Designing a minibinder for a bacterial cupin domain-containing protein

Target sequence: MAIEIVDVTGLARDVKKRKVIMNTRKMHAWEHYLAEPGDHTDMHCHPGDQTFMVLEGECTMRFPDGGESVMKPGVVALIEGGSFYQLVNTHDGPTVLMGTRTGPNAANQHINHETRENTRAPSDREAKVLGV

Starting binder sequence: SKQLKKLIKLGKKSAKNLIKHFKVTEDQVDKEAEYIVFLVFRQLGVFADEDNKEIAKMFEEVLNEVKEELRKLLAQ

Every structure and every effect on binding below is a computer prediction, not a measurement.

Trial 1. How would you rate L10A: helps, hurts, or neutral? Prediction: It hurts badly. The binder's L10, in helix 1, rests against target L130, and with alanine there the complex cannot be placed reliably. The smaller side chain may remove hydrophobic support from the interface or from the binder's own fold.

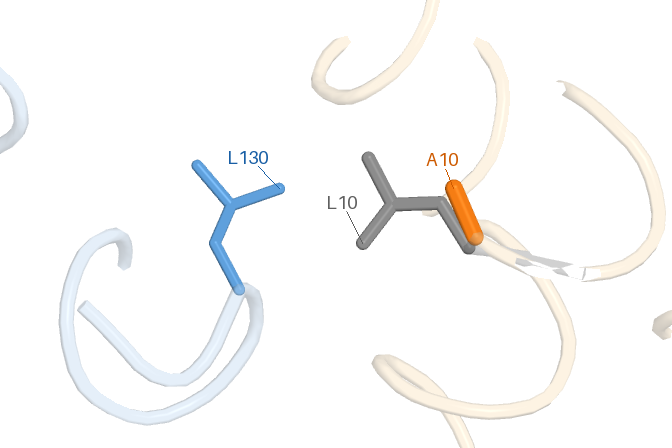
L10A near target L130, overlaid on the earlier pose, with the old side chain gray, the new one orange and target residues blue. Throughout, dashed lines are the polar contacts of just the one model drawn; the description keeps to bonds found in a majority of the models.

Trial 2. If we swap in R42H, does the modelled binder hold on any differently? Prediction: Yes, it loses hold. In helix 2, R42 forms a salt bridge with target E126 and a hydrogen bond to the A106 backbone, though it also lies against the like-charged R120. Histidine yields no dependable pose, perhaps because its ring fits poorly here.

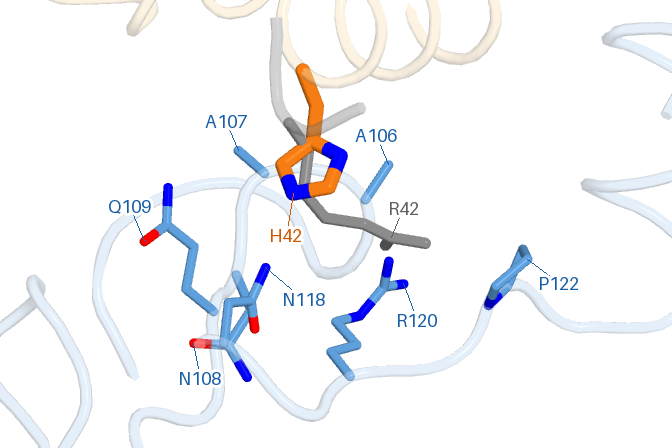
R42H with target A106, Q109 and R120.

Trial 3. Does Y35M+L39V improve predicted binding, or is it a liability? Prediction: It's a liability. In helix 2, Y35 touches target A106 and hydrogen-bonds to R125, while L39 nestles against E126, V129 and L130. The variant's placement is uncertain. Losing the ring or shortening the leucine could each loosen this packing.

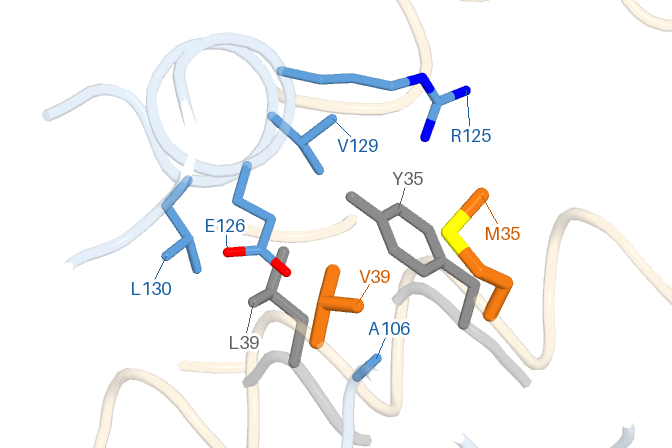
Y35M+L39V on the earlier pose, with target A106, R125, E126, V129 and L130.

Trial 4. What does L18H+F22L+Y35I+R42L do? Prediction: It erodes binding. The binder's L18, in helix 1, grazes target R125 and V129, and its loop residue F22 leans on R125. Their replacement comes with the loss of the Y35 and R42 side chains. No clear pose emerges, and no single mutation can be blamed.

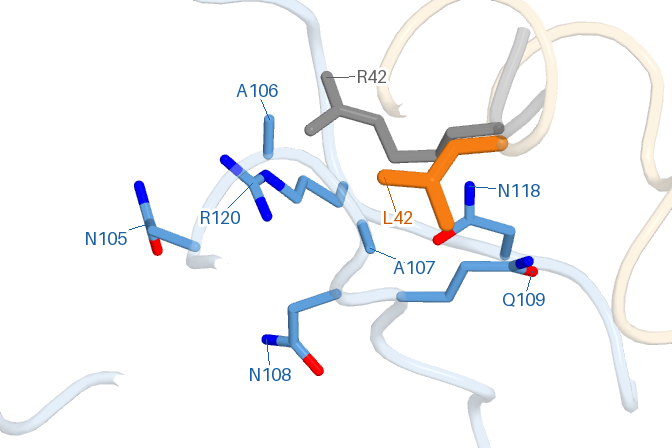
R42L on the earlier pose, with target A106, Q109 and R120.

Trial 5. If the best design so far acquires Y35F+R42L, which way would binding move? Prediction: Downward, most likely. F35 lies against target E126 and V129 but lacks the hydroxyl that bonded to R125. L42 touches Q109 and gives up arginine's polar bonds. The binder's L18 gains contact with V129, while L10 leaves L130. The new packing apparently does not repay the losses.

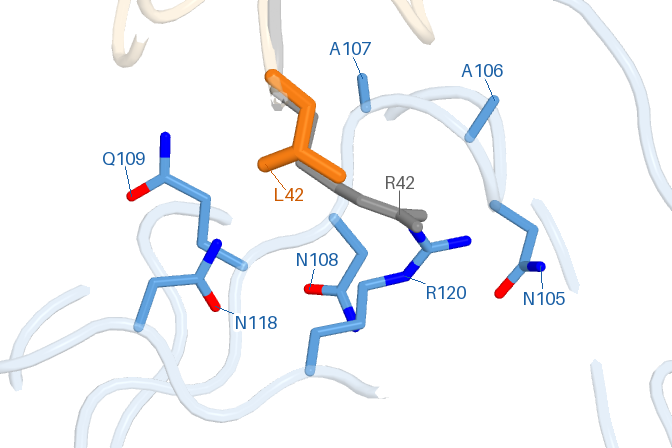
R42L with target A106, Q109 and R120.

Trial 6. Is S14G+E32F+R42H+F47M harmful or helpful to the complex? Prediction: Very harmful, with no reliable pose. Glycine cannot make the side-chain hydrogen bond that serine can offer the target's V129 backbone, and it may weaken helix 1. Phenylalanine cannot replace E32's salt bridge to target R125. R42H is already unfavorable alone, while the binder's F47 only brushes Q109.

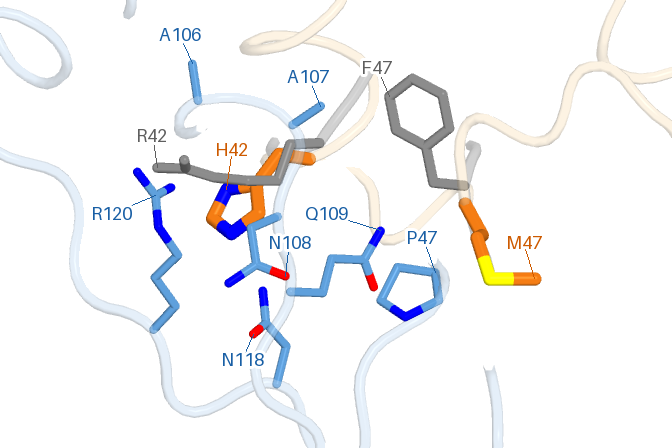
R42H+F47M with target P47, A106, Q109 and R120.

Trial 7. How does F22L+V40I+F59Y+E60K rate: helps, hurts, or neutral? Prediction: It hurts greatly, leaving the pose unresolved. E60, in helix 3, pairs with target R25, so lysine could turn attraction into repulsion. The F22 ring on target R125 also goes. The binder's V40 and F59 only skim L130 and R25, respectively.

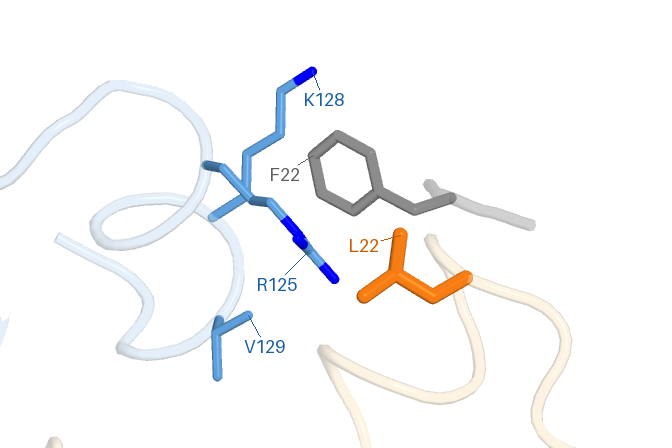
F22L with target R125, K128 and V129.

Trial 8. With V62T swapped in, does the modelled grip change? Prediction: Yes, it weakens. Neither valine nor threonine at this helix 3 position keeps contact with the target, yet the binder adopts a different pose. Direct contacts do not explain this, though the added hydroxyl might disturb the binder's own packing.

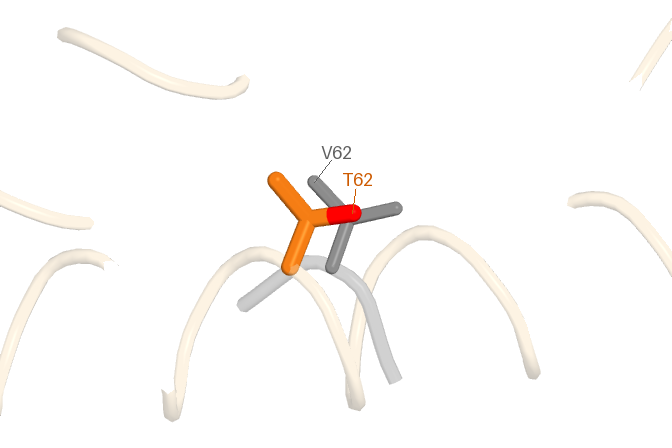
V62T, with the old binder overlaid on the new pose and no target residue close enough to draw.

Trial 9. Is R42H+F47W an improvement or a liability? Prediction: A liability. Histidine again replaces the arginine that bonds to target A106 and E126, and the docking is again uncertain. A larger ring in the binder's loop near target Q109 does not rescue it.

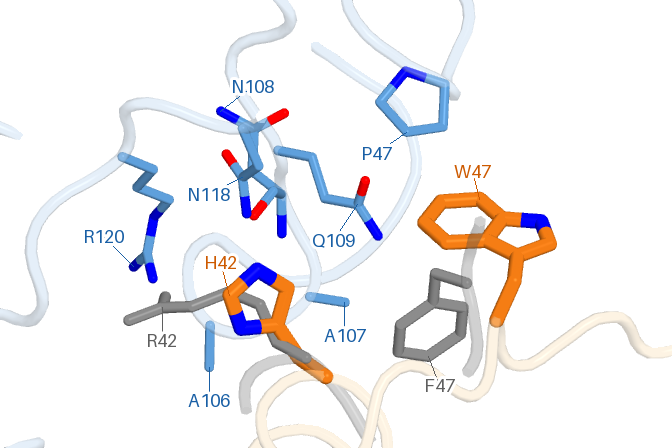
R42H+F47W with target P47, A106, Q109 and R120.

Trial 10. Briefly, what does A48P do? Prediction: It boosts binding, and becomes the best design so far. This binder loop position has no lasting target contact before or after, and E32 even loses its salt bridge to target R125. The contacts do not explain the gain, but proline may stiffen the loop in a useful shape.

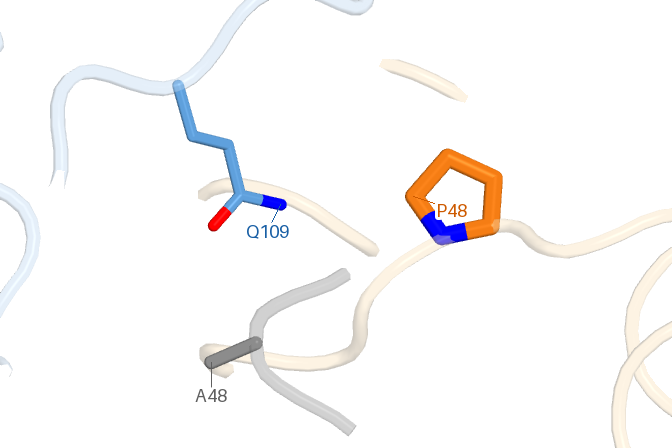
A48P near target Q109, with the old binder overlaid on the new pose.

Trial 11. Suppose the best design so far takes on I36V+V46I: where would binding go? Prediction: Upward, and both mutations carry forward. Position 36 in helix 2 still grazes target V129, and loop position 46 still grazes Q109. The benefit may be indirect, since the binder's F22 now reaches K128 and its P48 meets A107. L10 leaves target L130, so that contact seems dispensable.

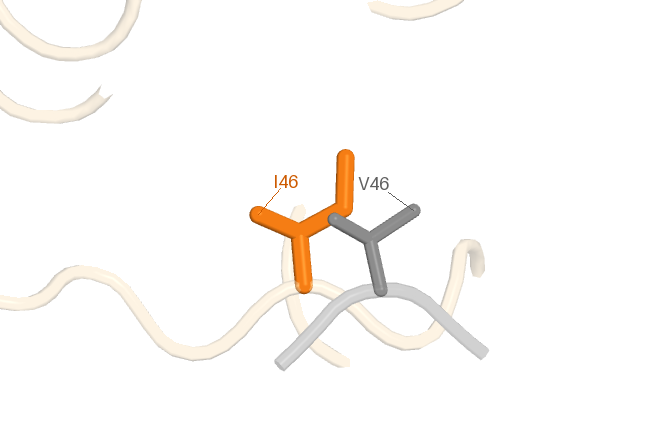
V46I, with no target residue close enough to draw.

Trial 12. Does Y35F+Q43A harm or help the complex? Prediction: It does great harm. F35 lies against target R125 and E126 but loses the hydrogen bond to R125. In helix 2, A43 still touches target L130, as glutamine did, with less side chain to offer. Either change could contribute.

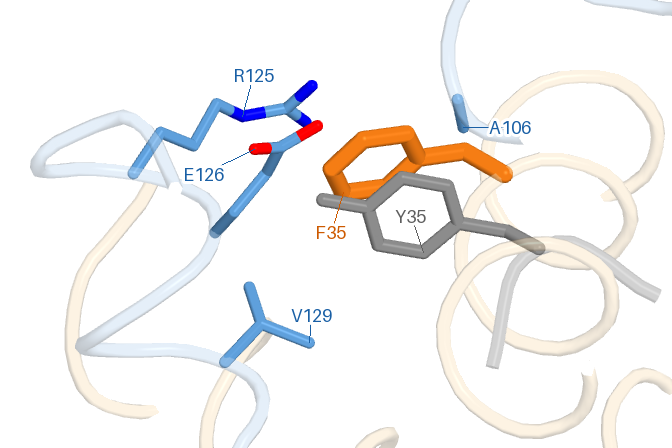
Y35F with target A106, R125, E126 and V129.

Trial 13. What is your rating of Y35W+Q43P: helps, hurts, or neutral? Prediction: It hurts severely, and no trustworthy pose remains. Tryptophan puts a bulkier ring where tyrosine bonded to target R125. Proline, lacking a backbone hydrogen to donate, may distort helix 2 where Q43 met target L130.

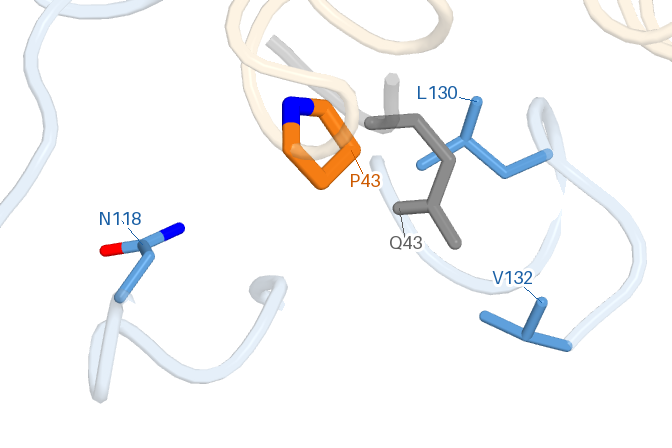
Q43P on the earlier pose, with target N118, L130 and V132.

Trial 14. Does the modelled hold change if we swap in F38Y+R42K+F47L+P48R? Prediction: Yes, it weakens sharply, and the placement becomes doubtful. F38, in helix 2, sits against target R25, P104 and A107, where a hydroxyl may not fit. K42 keeps a positive charge near target R120. The binder's loop also loses F47, by now resting on target P47 and G48, and the favorable proline. These effects cannot be separated.

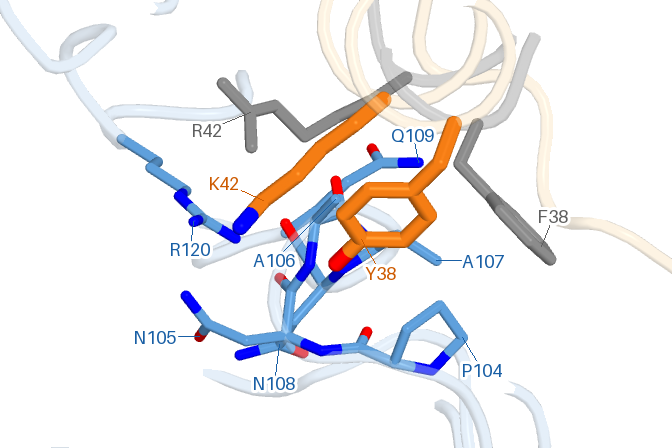
F38Y+R42K on the earlier pose, with target P104, A106, A107 and R120.

Trial 15. Is V36W a gain or a liability? Prediction: A serious liability. Valine only skims target V129, whereas tryptophan meets P47, G82 and I111 in a shifted pose. The binder's R42 gains Q109, but S14 loses its hydrogen bond and packing with V129, and E34 its packing on R25. The large ring seems to push the binder out of position.

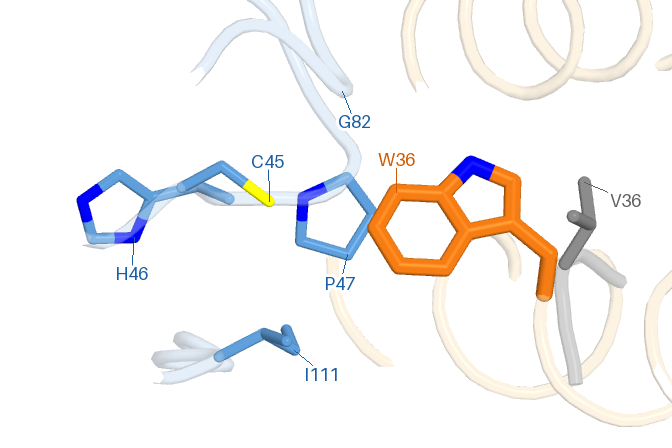
V36W with target P47, G82 and I111, the old binder overlaid on the new pose.

Trial 16. In short, how does L18Y+E34P+L39R+F47E change predicted binding? Prediction: It erodes it greatly, leaving no convincing pose. Proline removes E34's salt bridge to target R25 and may kink helix 2. Charges replace the binder's L39, against target E126 and V129, and its F47, against P47 and G48. L18Y adds bulk near V129. Any of these could be costly.

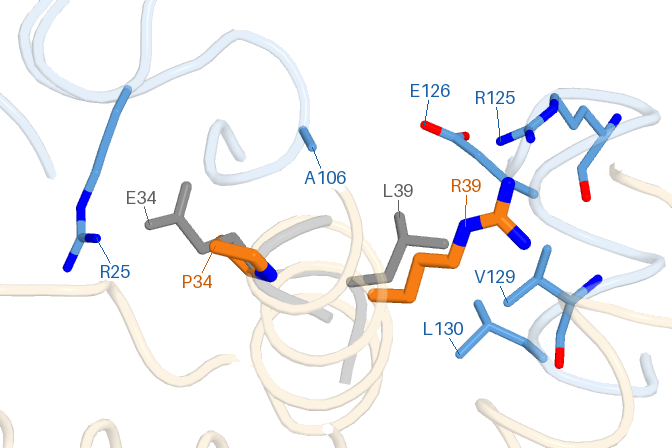
E34P+L39R on the earlier pose, with target R25, E126, V129 and L130.

Trial 17. If the best design so far acquires H21N+Y35F+R42A+Q43K, which way would binding move? Prediction: Upward, and the set is kept. N21, in helix 1, retains contact with target K128, and K43 with L130. F35 trades the R125 hydrogen bond for packing on A106, E126 and V129. A42 gives up arginine's bonds and settles against A107, with no positive charge beside R120. The binder's L18 gains V129 and F38 gains A106, while P48 leaves A107. A small residue at 42 may allow closer packing, but no mutation is tested alone here.

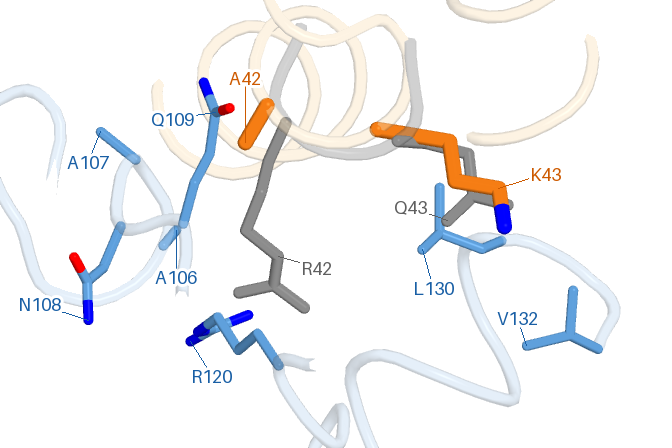
R42A+Q43K with target A107, R120 and L130.

The best design overall carries H21N+Y35F+I36V+R42A+Q43K+V46I+A48P. It is predicted to bind far better than the starting design, with a confidently modelled interface.

Final binder sequence: SKQLKKLIKLGKKSAKNLIKNFKVTEDQVDKEAEFVVFLVFAKLGIFPDEDNKEIAKMFEEVLNEVKEELRKLLAQ

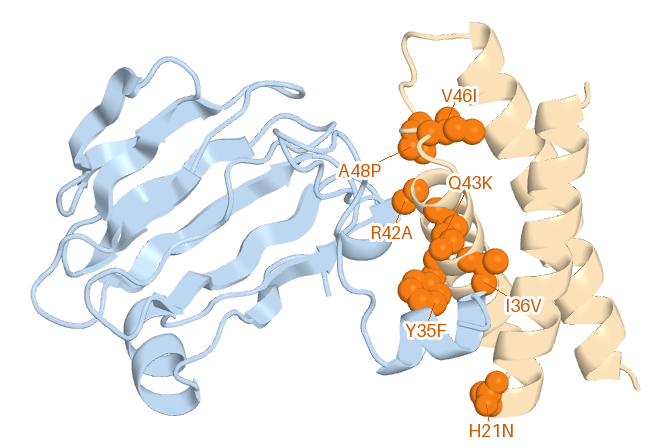
The final complex, with the target pale blue, the binder pale orange and side chains that differ from the start as orange spheres.

The predictions favor hydrophobic cover for the target's helical residues, with binder L18, F35 and L39 around V129 and F38 against P104, A106 and A107. Binder F22 rests on target R125 and K128, and binder F47 on target P47 and G48. Polar partners complete the fit: S14 and N17 bond to the target's V129 backbone, E32 pairs with R125, and E34 and E60 pair with R25.

They also favor proline at binder position 48 and a modest side chain at 36. F35 and A42 are supported only together with N21 and K43, since F35 fares worse in its other combinations. The models argue against alanine at 10, tryptophan at 36, histidine at 42 and threonine at 62. With less certainty, because these come only in combinations, they discourage prolines within helix 2, charges at 39 or 47, and a positive residue facing target R25.